The target was a prophage protein from Pseudomonas.

Target sequence: MPEETVLIDSLPVHRDADGWWSHPDYLSEFDDEITEEQFNDWCKRHQVETKITYMESDVDADVFDAYMNDGQVDCSAWEIQQPTEPGWFILSINDAEDGPVCVWGRQVKP

Starting minibinder sequence: LTIDEIIARLRGNLSAARTGDQWNRFFNKTQRIMRKAEREGNDSPRIASQLIELAAISWKRTKEAKAAEEAAQ

A model of the two together, with the target as the first chain:
Amino acid sequence: MPEETVLIDSLPVHRDADGWWSHPDYLSEFDDEITEEQFNDWCKRHQVETKITYMESDVDADVFDAYMNDGQVDCSAWEIQQPTEPGWFILSINDAEDGPVCVWGRQVKP
Amino acid sequence: LTIDEIIARLRGNLSAARTGDQWNRFFNKTQRIMRKAEREGNDSPRIASQLIELAAISWKRTKEAKAAEEAAQ
Repeated sequence: MPEETVLIDSLPVHRDADGWWSHPDYLSEFDDEITEEQFNDWCKRHQVETKITYMESDVDADVFDAYMNDGQVDCSAWEIQQPTEPGWFILSINDAEDGPVCVWGRQVKP
Repeated sequence: LTIDEIIARLRGNLSAARTGDQWNRFFNKTQRIMRKAEREGNDSPRIASQLIELAAISWKRTKEAKAAEEAAQ
């Protein structure tokens, strides 16, 4: 058996009151920030590739600026845009240093 | 919005937060607003003191929530 064979399944996304969500299996073995090497290893073990999309790209500039600079904590009005290529499902909607991001996963055949 | 209005909003949002993730995000946002106020020269001693207080409360609550989660495992 490969070292880790459990694939990550797509799940229905239910954003919380502030608009955040994380797939329960996404990086679930880690307690703290991880290195790029640890992230790449996680993706390999779960046979997933990732893509990041950004609130900054999906909303009007004034909406993004208000979120970043006016003390707002709620990004639920952000309508996250699905990548055009097939197969992408959400792994995480989280608040990165440069603004909210959506991390997408797609299964990679071995 | 003025810096005082932003701080009022931050206080309301802090009071509404309930989870470690919410408090951690709030800490990070407060730090961002502190850095912005410094860059713009909008960080009088009164303003800086209020932002430092909010950051400290947020950080304390984040650590308490994380400790409680570990204890429950």

All structures and binding changes described here are computational predictions, not experimental observations.

In the first trial, K29L gave a predicted interface that was less stable than that of the starting design, which served as the reference. Binder K29, in helix 2, had hydrogen-bonded to the backbone of target Y67 and Q72 and rested against Y67, G71, Q72 and V73. A leucine side chain cannot donate such bonds, which may explain why the variant had no reliable placement on the target.

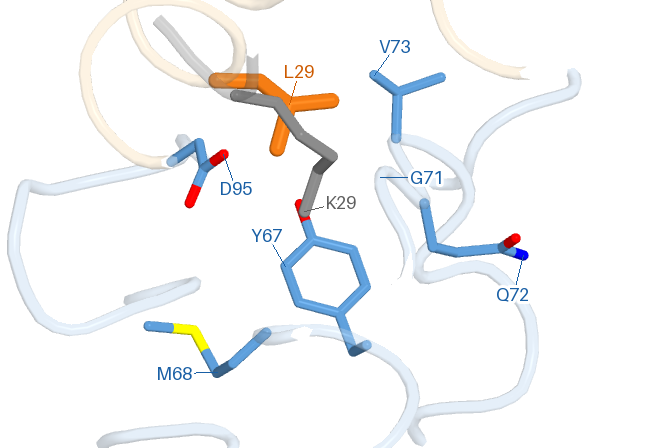
K29L is shown with the old side chain in gray, the new one in orange and target residues, including Y67, G71, Q72 and V73, in blue. Each close-up shows one of several predicted models, with close polar atoms joined by dashes; the text counts only contacts that most of the models share.

The K29W variant's computed affinity declined relative to the reference, and its binding mode was uncertain. Together with the leucine result, this suggested that hydrophobic bulk could not replace a flexible amine reaching the target backbone.

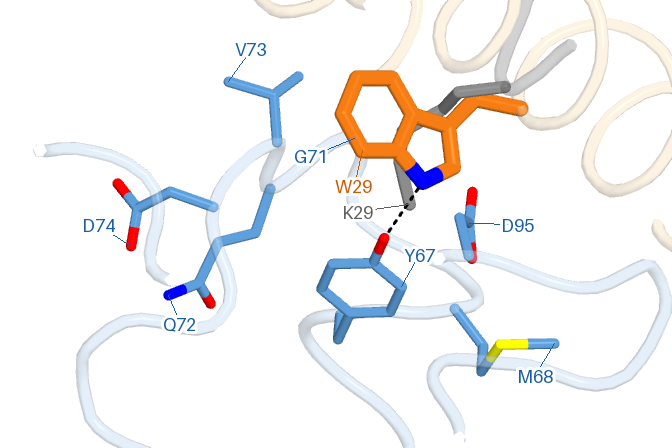
K29W is shown among target residues including Y67, Q72, V73 and D74.

When introduced into the binder, W23Y had essentially no effect on predicted binding and was not retained. Neither aromatic residue made lasting contact with the target from this helix 2 position, consistent with a neutral exchange.

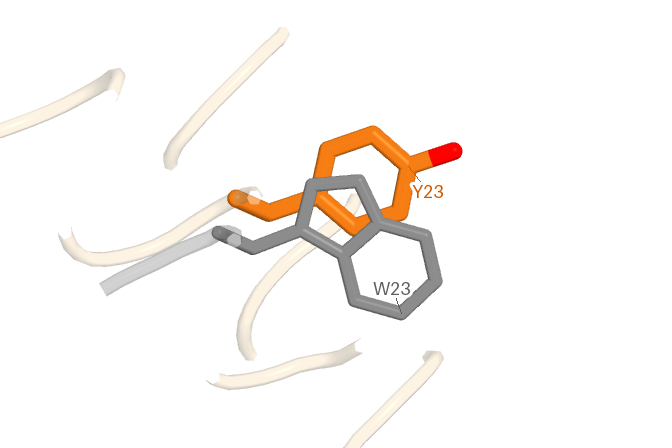
W23Y is shown with no target residue near enough to be drawn.

The prediction for F26W placed it below the reference. Binder F26, in helix 2, had only grazed target V73, and the tryptophan variant could not be positioned with confidence. The larger ring may have been difficult to accommodate there.

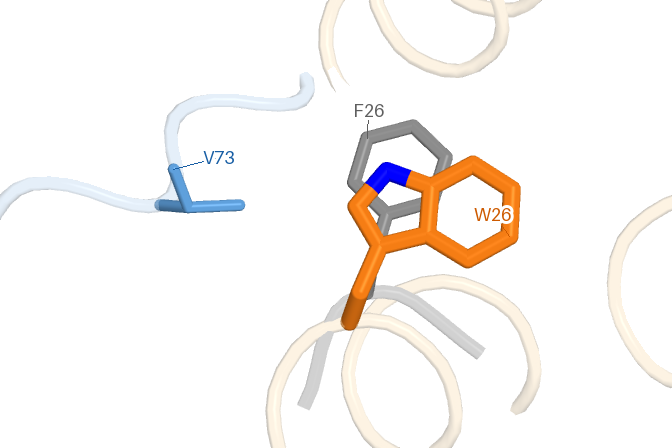
F26W is shown beside target V73.

After L1Y, the modelled interface was less stable. Binder L1, in the N-terminal loop, had lain against target D70, whereas the variant lacked a well-defined bound arrangement. That contact alone did not explain the preference for leucine.

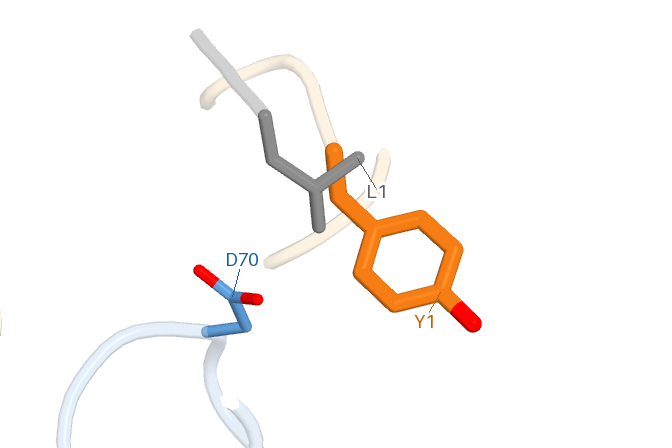
L1Y is shown beside target D70.

For I6A, predicted affinity fell below that of the reference. Binder I6, in helix 1, had also leaned on target D70, and no dependable complex emerged with alanine. Shortening the side chain probably removed packing against the target or within the binder.

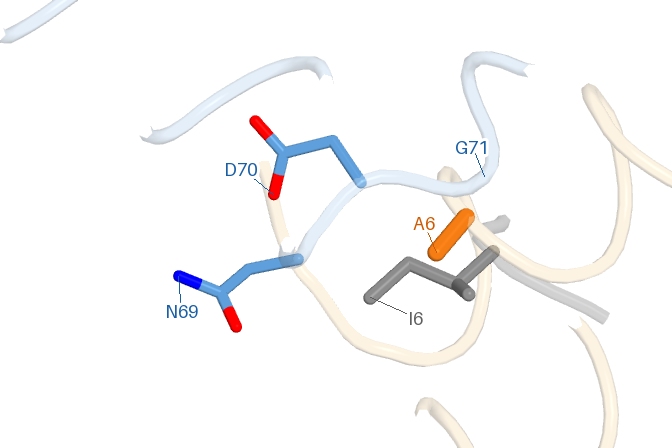
I6A is shown near target N69, D70 and G71.

Introducing N13W+R32Y impaired predicted binding and left the binder's placement uncertain. In the reference, binder N13 in helix 1 hydrogen-bonded to the backbone of target G71 and touched V73, while binder R32 in helix 2 lay against target M68. Either aromatic replacement could have disrupted these contacts, but their effects were not separated.

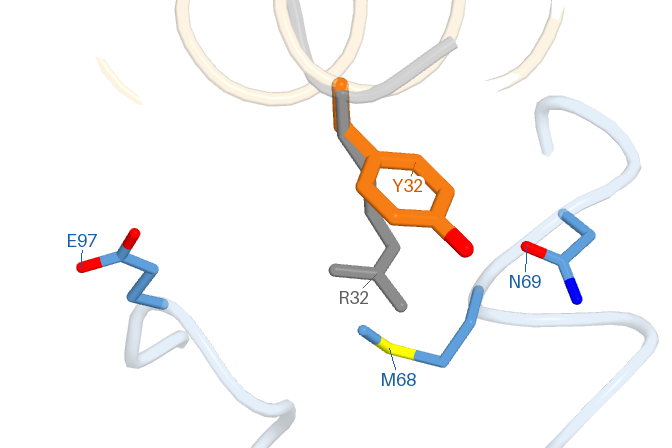
R32Y is shown near target M68, N69 and E97, with the variant superimposed on the reference pose.

R32K+I33V ranked below the reference in the predictions, without a reliable bound structure. The substitutions shortened both binder R32, which had contacted target M68, and its helix 2 neighbor I33, which had only brushed target N69 and G71. Reduced reach was a possible cause at either position.

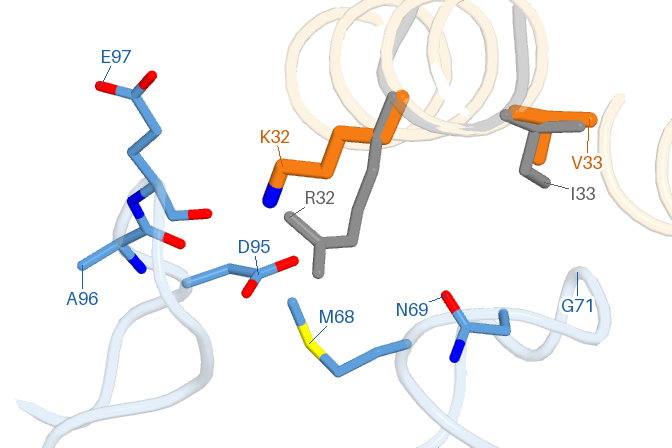
R32K+I33V is shown overlaid on the reference pose, near target residues including M68, N69 and G71.

With R32K alone, the interface was predicted to be less stable, and the binding mode was again unresolved. This substitution was therefore unfavorable even without I33V. Because lysine preserved the positive charge, arginine's length or broad guanidinium group probably mattered beside target M68.

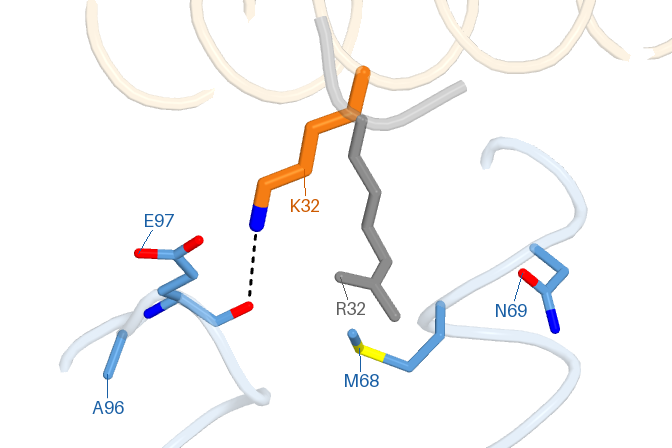
R32K is shown with target M68, N69, A96 and E97.

The computed affinity of Q22E+N24Q declined relative to the reference, and no convincing placement was found. In binder helix 2, Q22 had made only glancing contact with target D18, and N24 had no persistent partner. A new carboxylate near D18 could have been repulsive, although a contribution from N24Q could not be excluded.

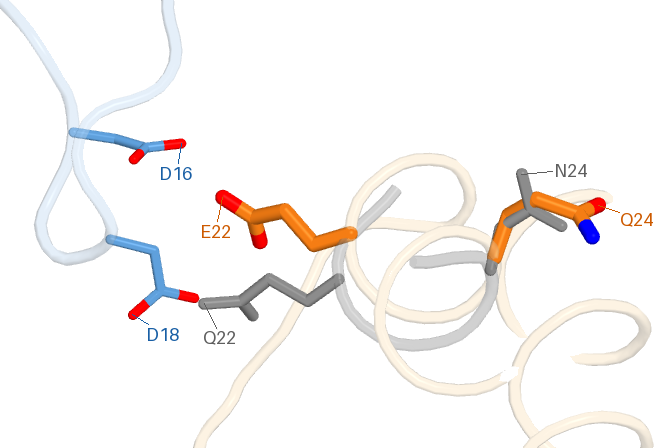
Q22E+N24Q is shown with target D16 and D18.

When introduced into the binder, F26V greatly improved predicted binding, and this variant became the reference. Valine, like phenylalanine, only skimmed target V73. Elsewhere, binder I33 gained packing against target N69, while binder K29 lost its packing against target Q72 and V73. These contacts did not readily explain so large a gain. Since tryptophan had been unfavorable here, a smaller side chain may have let helix 2 settle better against the target.

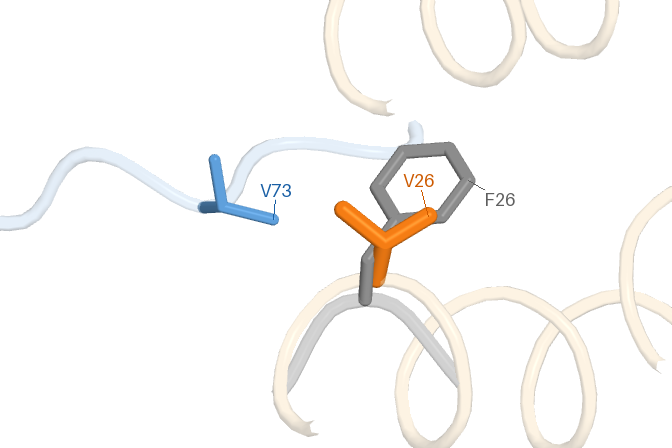
F26V is shown beside target V73.

R25M+E70R, added to the F26V design, ranked above it in predicted binding and was carried forward as the reference. Binder R25 had contacted target W20 and D95, whereas M25 lay against D18, W20 and D74, its flexible nonpolar chain a reasonable partner for the tryptophan ring. In helix 3, binder E70 had been near the similarly charged target D31. Arginine removed that likely repulsion, rested on target S28 and hydrogen-bonded to the backbone of F30.

The binder also shifted. Its D21 gained packing with target W20 and a hydrogen bond to S22. At target D70, binder R9 exchanged a backbone hydrogen bond for a salt bridge, and binder L1 and I6 lost contact. Neither substitution could be credited individually.

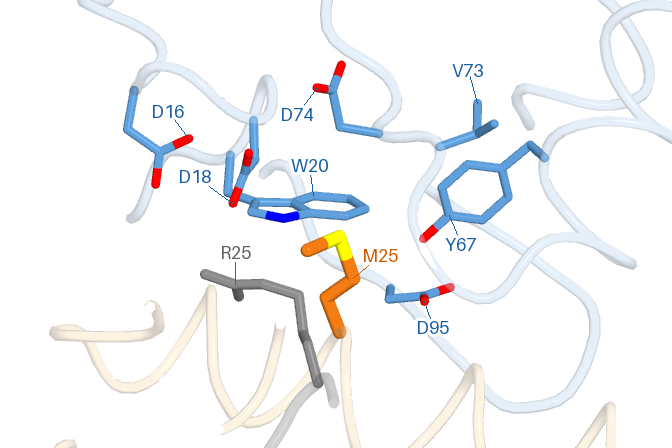
R25M is shown among target residues including D18, W20, D74 and D95.

After K29A, the predicted interface was far less stable than that of the new reference. Binder K29 had hydrogen-bonded to the backbone of target Y67, D70 and V73, whereas alanine retained only packing against G71. Binder L1, I6 and R9 resumed their earlier contacts with target D70, but R9 lost its salt bridge and its contact with target Q72, and binder D21 lost its bond to target S22. The lysine thus appeared to anchor the wider interface.

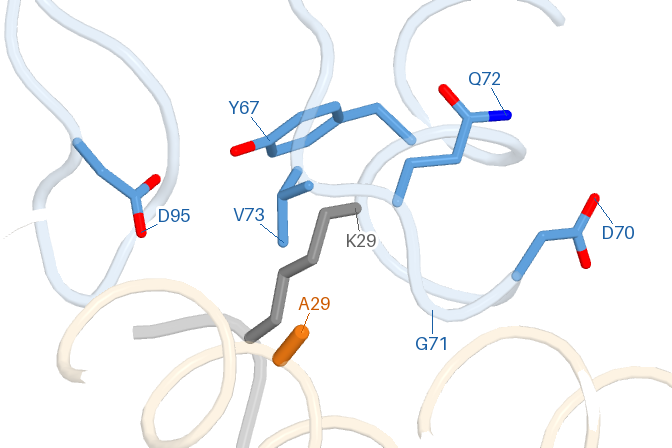
K29A is shown among target residues including Y67, D70, G71 and V73.

The R35E variant's computed affinity dropped far below that of the reference, with no dependable bound arrangement. Binder R35, in helix 2, had donated a hydrogen bond to the backbone of target E97. Glutamate could not supply that bond and was probably repelled by this acidic stretch.

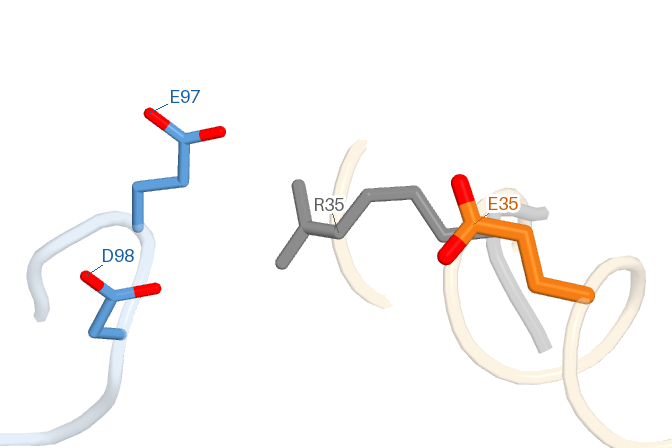
R35E is shown beside target E97 and D98.

Introducing N13H+Q22S severely impaired predicted binding and left the complex poorly defined. Binder N13 had hydrogen-bonded to the backbone of target G71, and binder Q22 to target D16. Both replacements can form hydrogen bonds, so histidine's shape or serine's shorter reach may have been responsible, but the trial did not distinguish them.

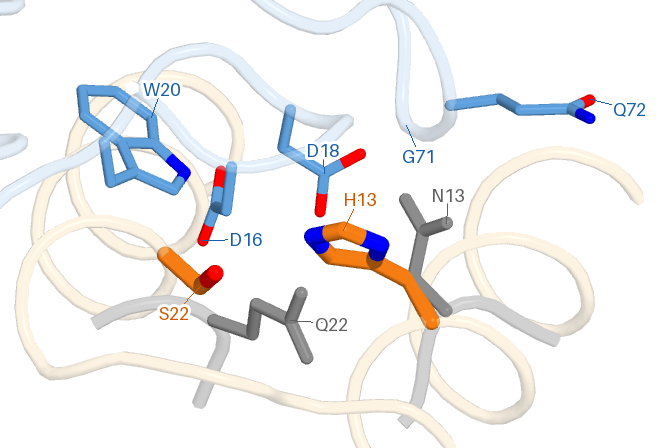
N13H+Q22S is shown overlaid on the reference pose, near target residues including D16, D18 and G71.

The prediction for K29A+I33V placed it far below the reference. Binder A29 again kept only its contact with target G71, and binder V33 merely brushed target N69 and G71, where isoleucine had packed against N69. The binder shifted, regaining its earlier contacts with target D70 but losing the R9 salt bridge and packing against target Q72 and W20. Because K29A alone had caused a large decline, the effect of I33V remained unclear.

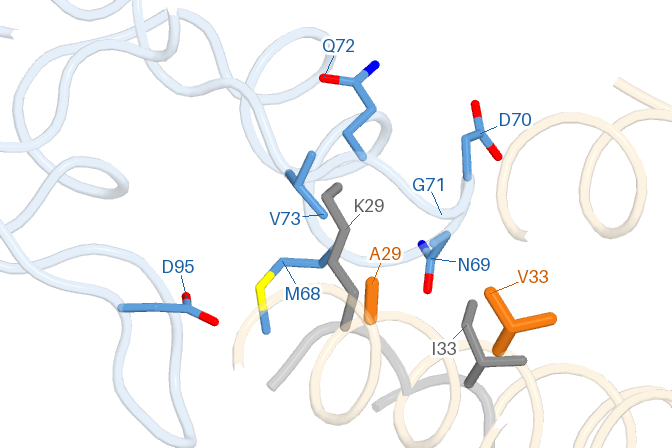
K29A+I33V is shown among target residues including N69, D70, G71 and V73.

The best design overall carried R25M+F26V+E70R, ranked far above the start in predicted binding and had a confidently modelled interface.

Final sequence: LTIDEIIARLRGNLSAARTGDQWNMVFNKTQRIMRKAEREGNDSPRIASQLIELAAISWKRTKEAKAAERAAQ

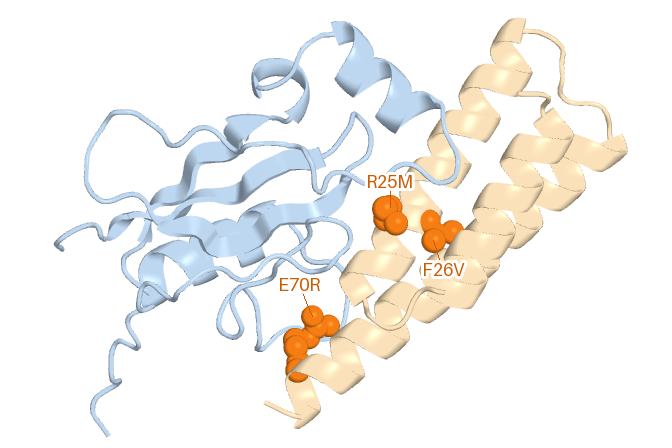
The final complex is shown with the target in pale blue, the binder in pale orange and the side chains that differ from the start as orange spheres.

Overall, the predictions favored a binder that offered hydrogen-bond donors and positive charge to the target's acidic loops and their backbone. Binder K29 was the best-supported anchor, engaging the target segment from Y67 to V73, and leucine, tryptophan and alanine all fared worse. Binder R9, L10, N13, I33 and K36 contacted the same segment. Arginine was preferred at binder position 32, where it ultimately lay against target M68, formed a salt bridge with D95 and bonded to the backbone of A96, and at position 35, where it reached the backbone of target E97. Polar binder residues D21, Q22, N24 and N28 added hydrogen bonds, while binder W59, K66 and Q73 met target E33, S22 and P24, respectively, although none of these was tested alone.

The predictions also favored a small hydrophobic residue, valine, at binder position 26 and, as a pair, methionine at 25 against target W20 and arginine at 70 beside target S28 and F30. They argued against aromatic bulk at binder position 26, acidic side chains close to the target's carboxylates, and shortening or reshaping the donors that reached its backbone.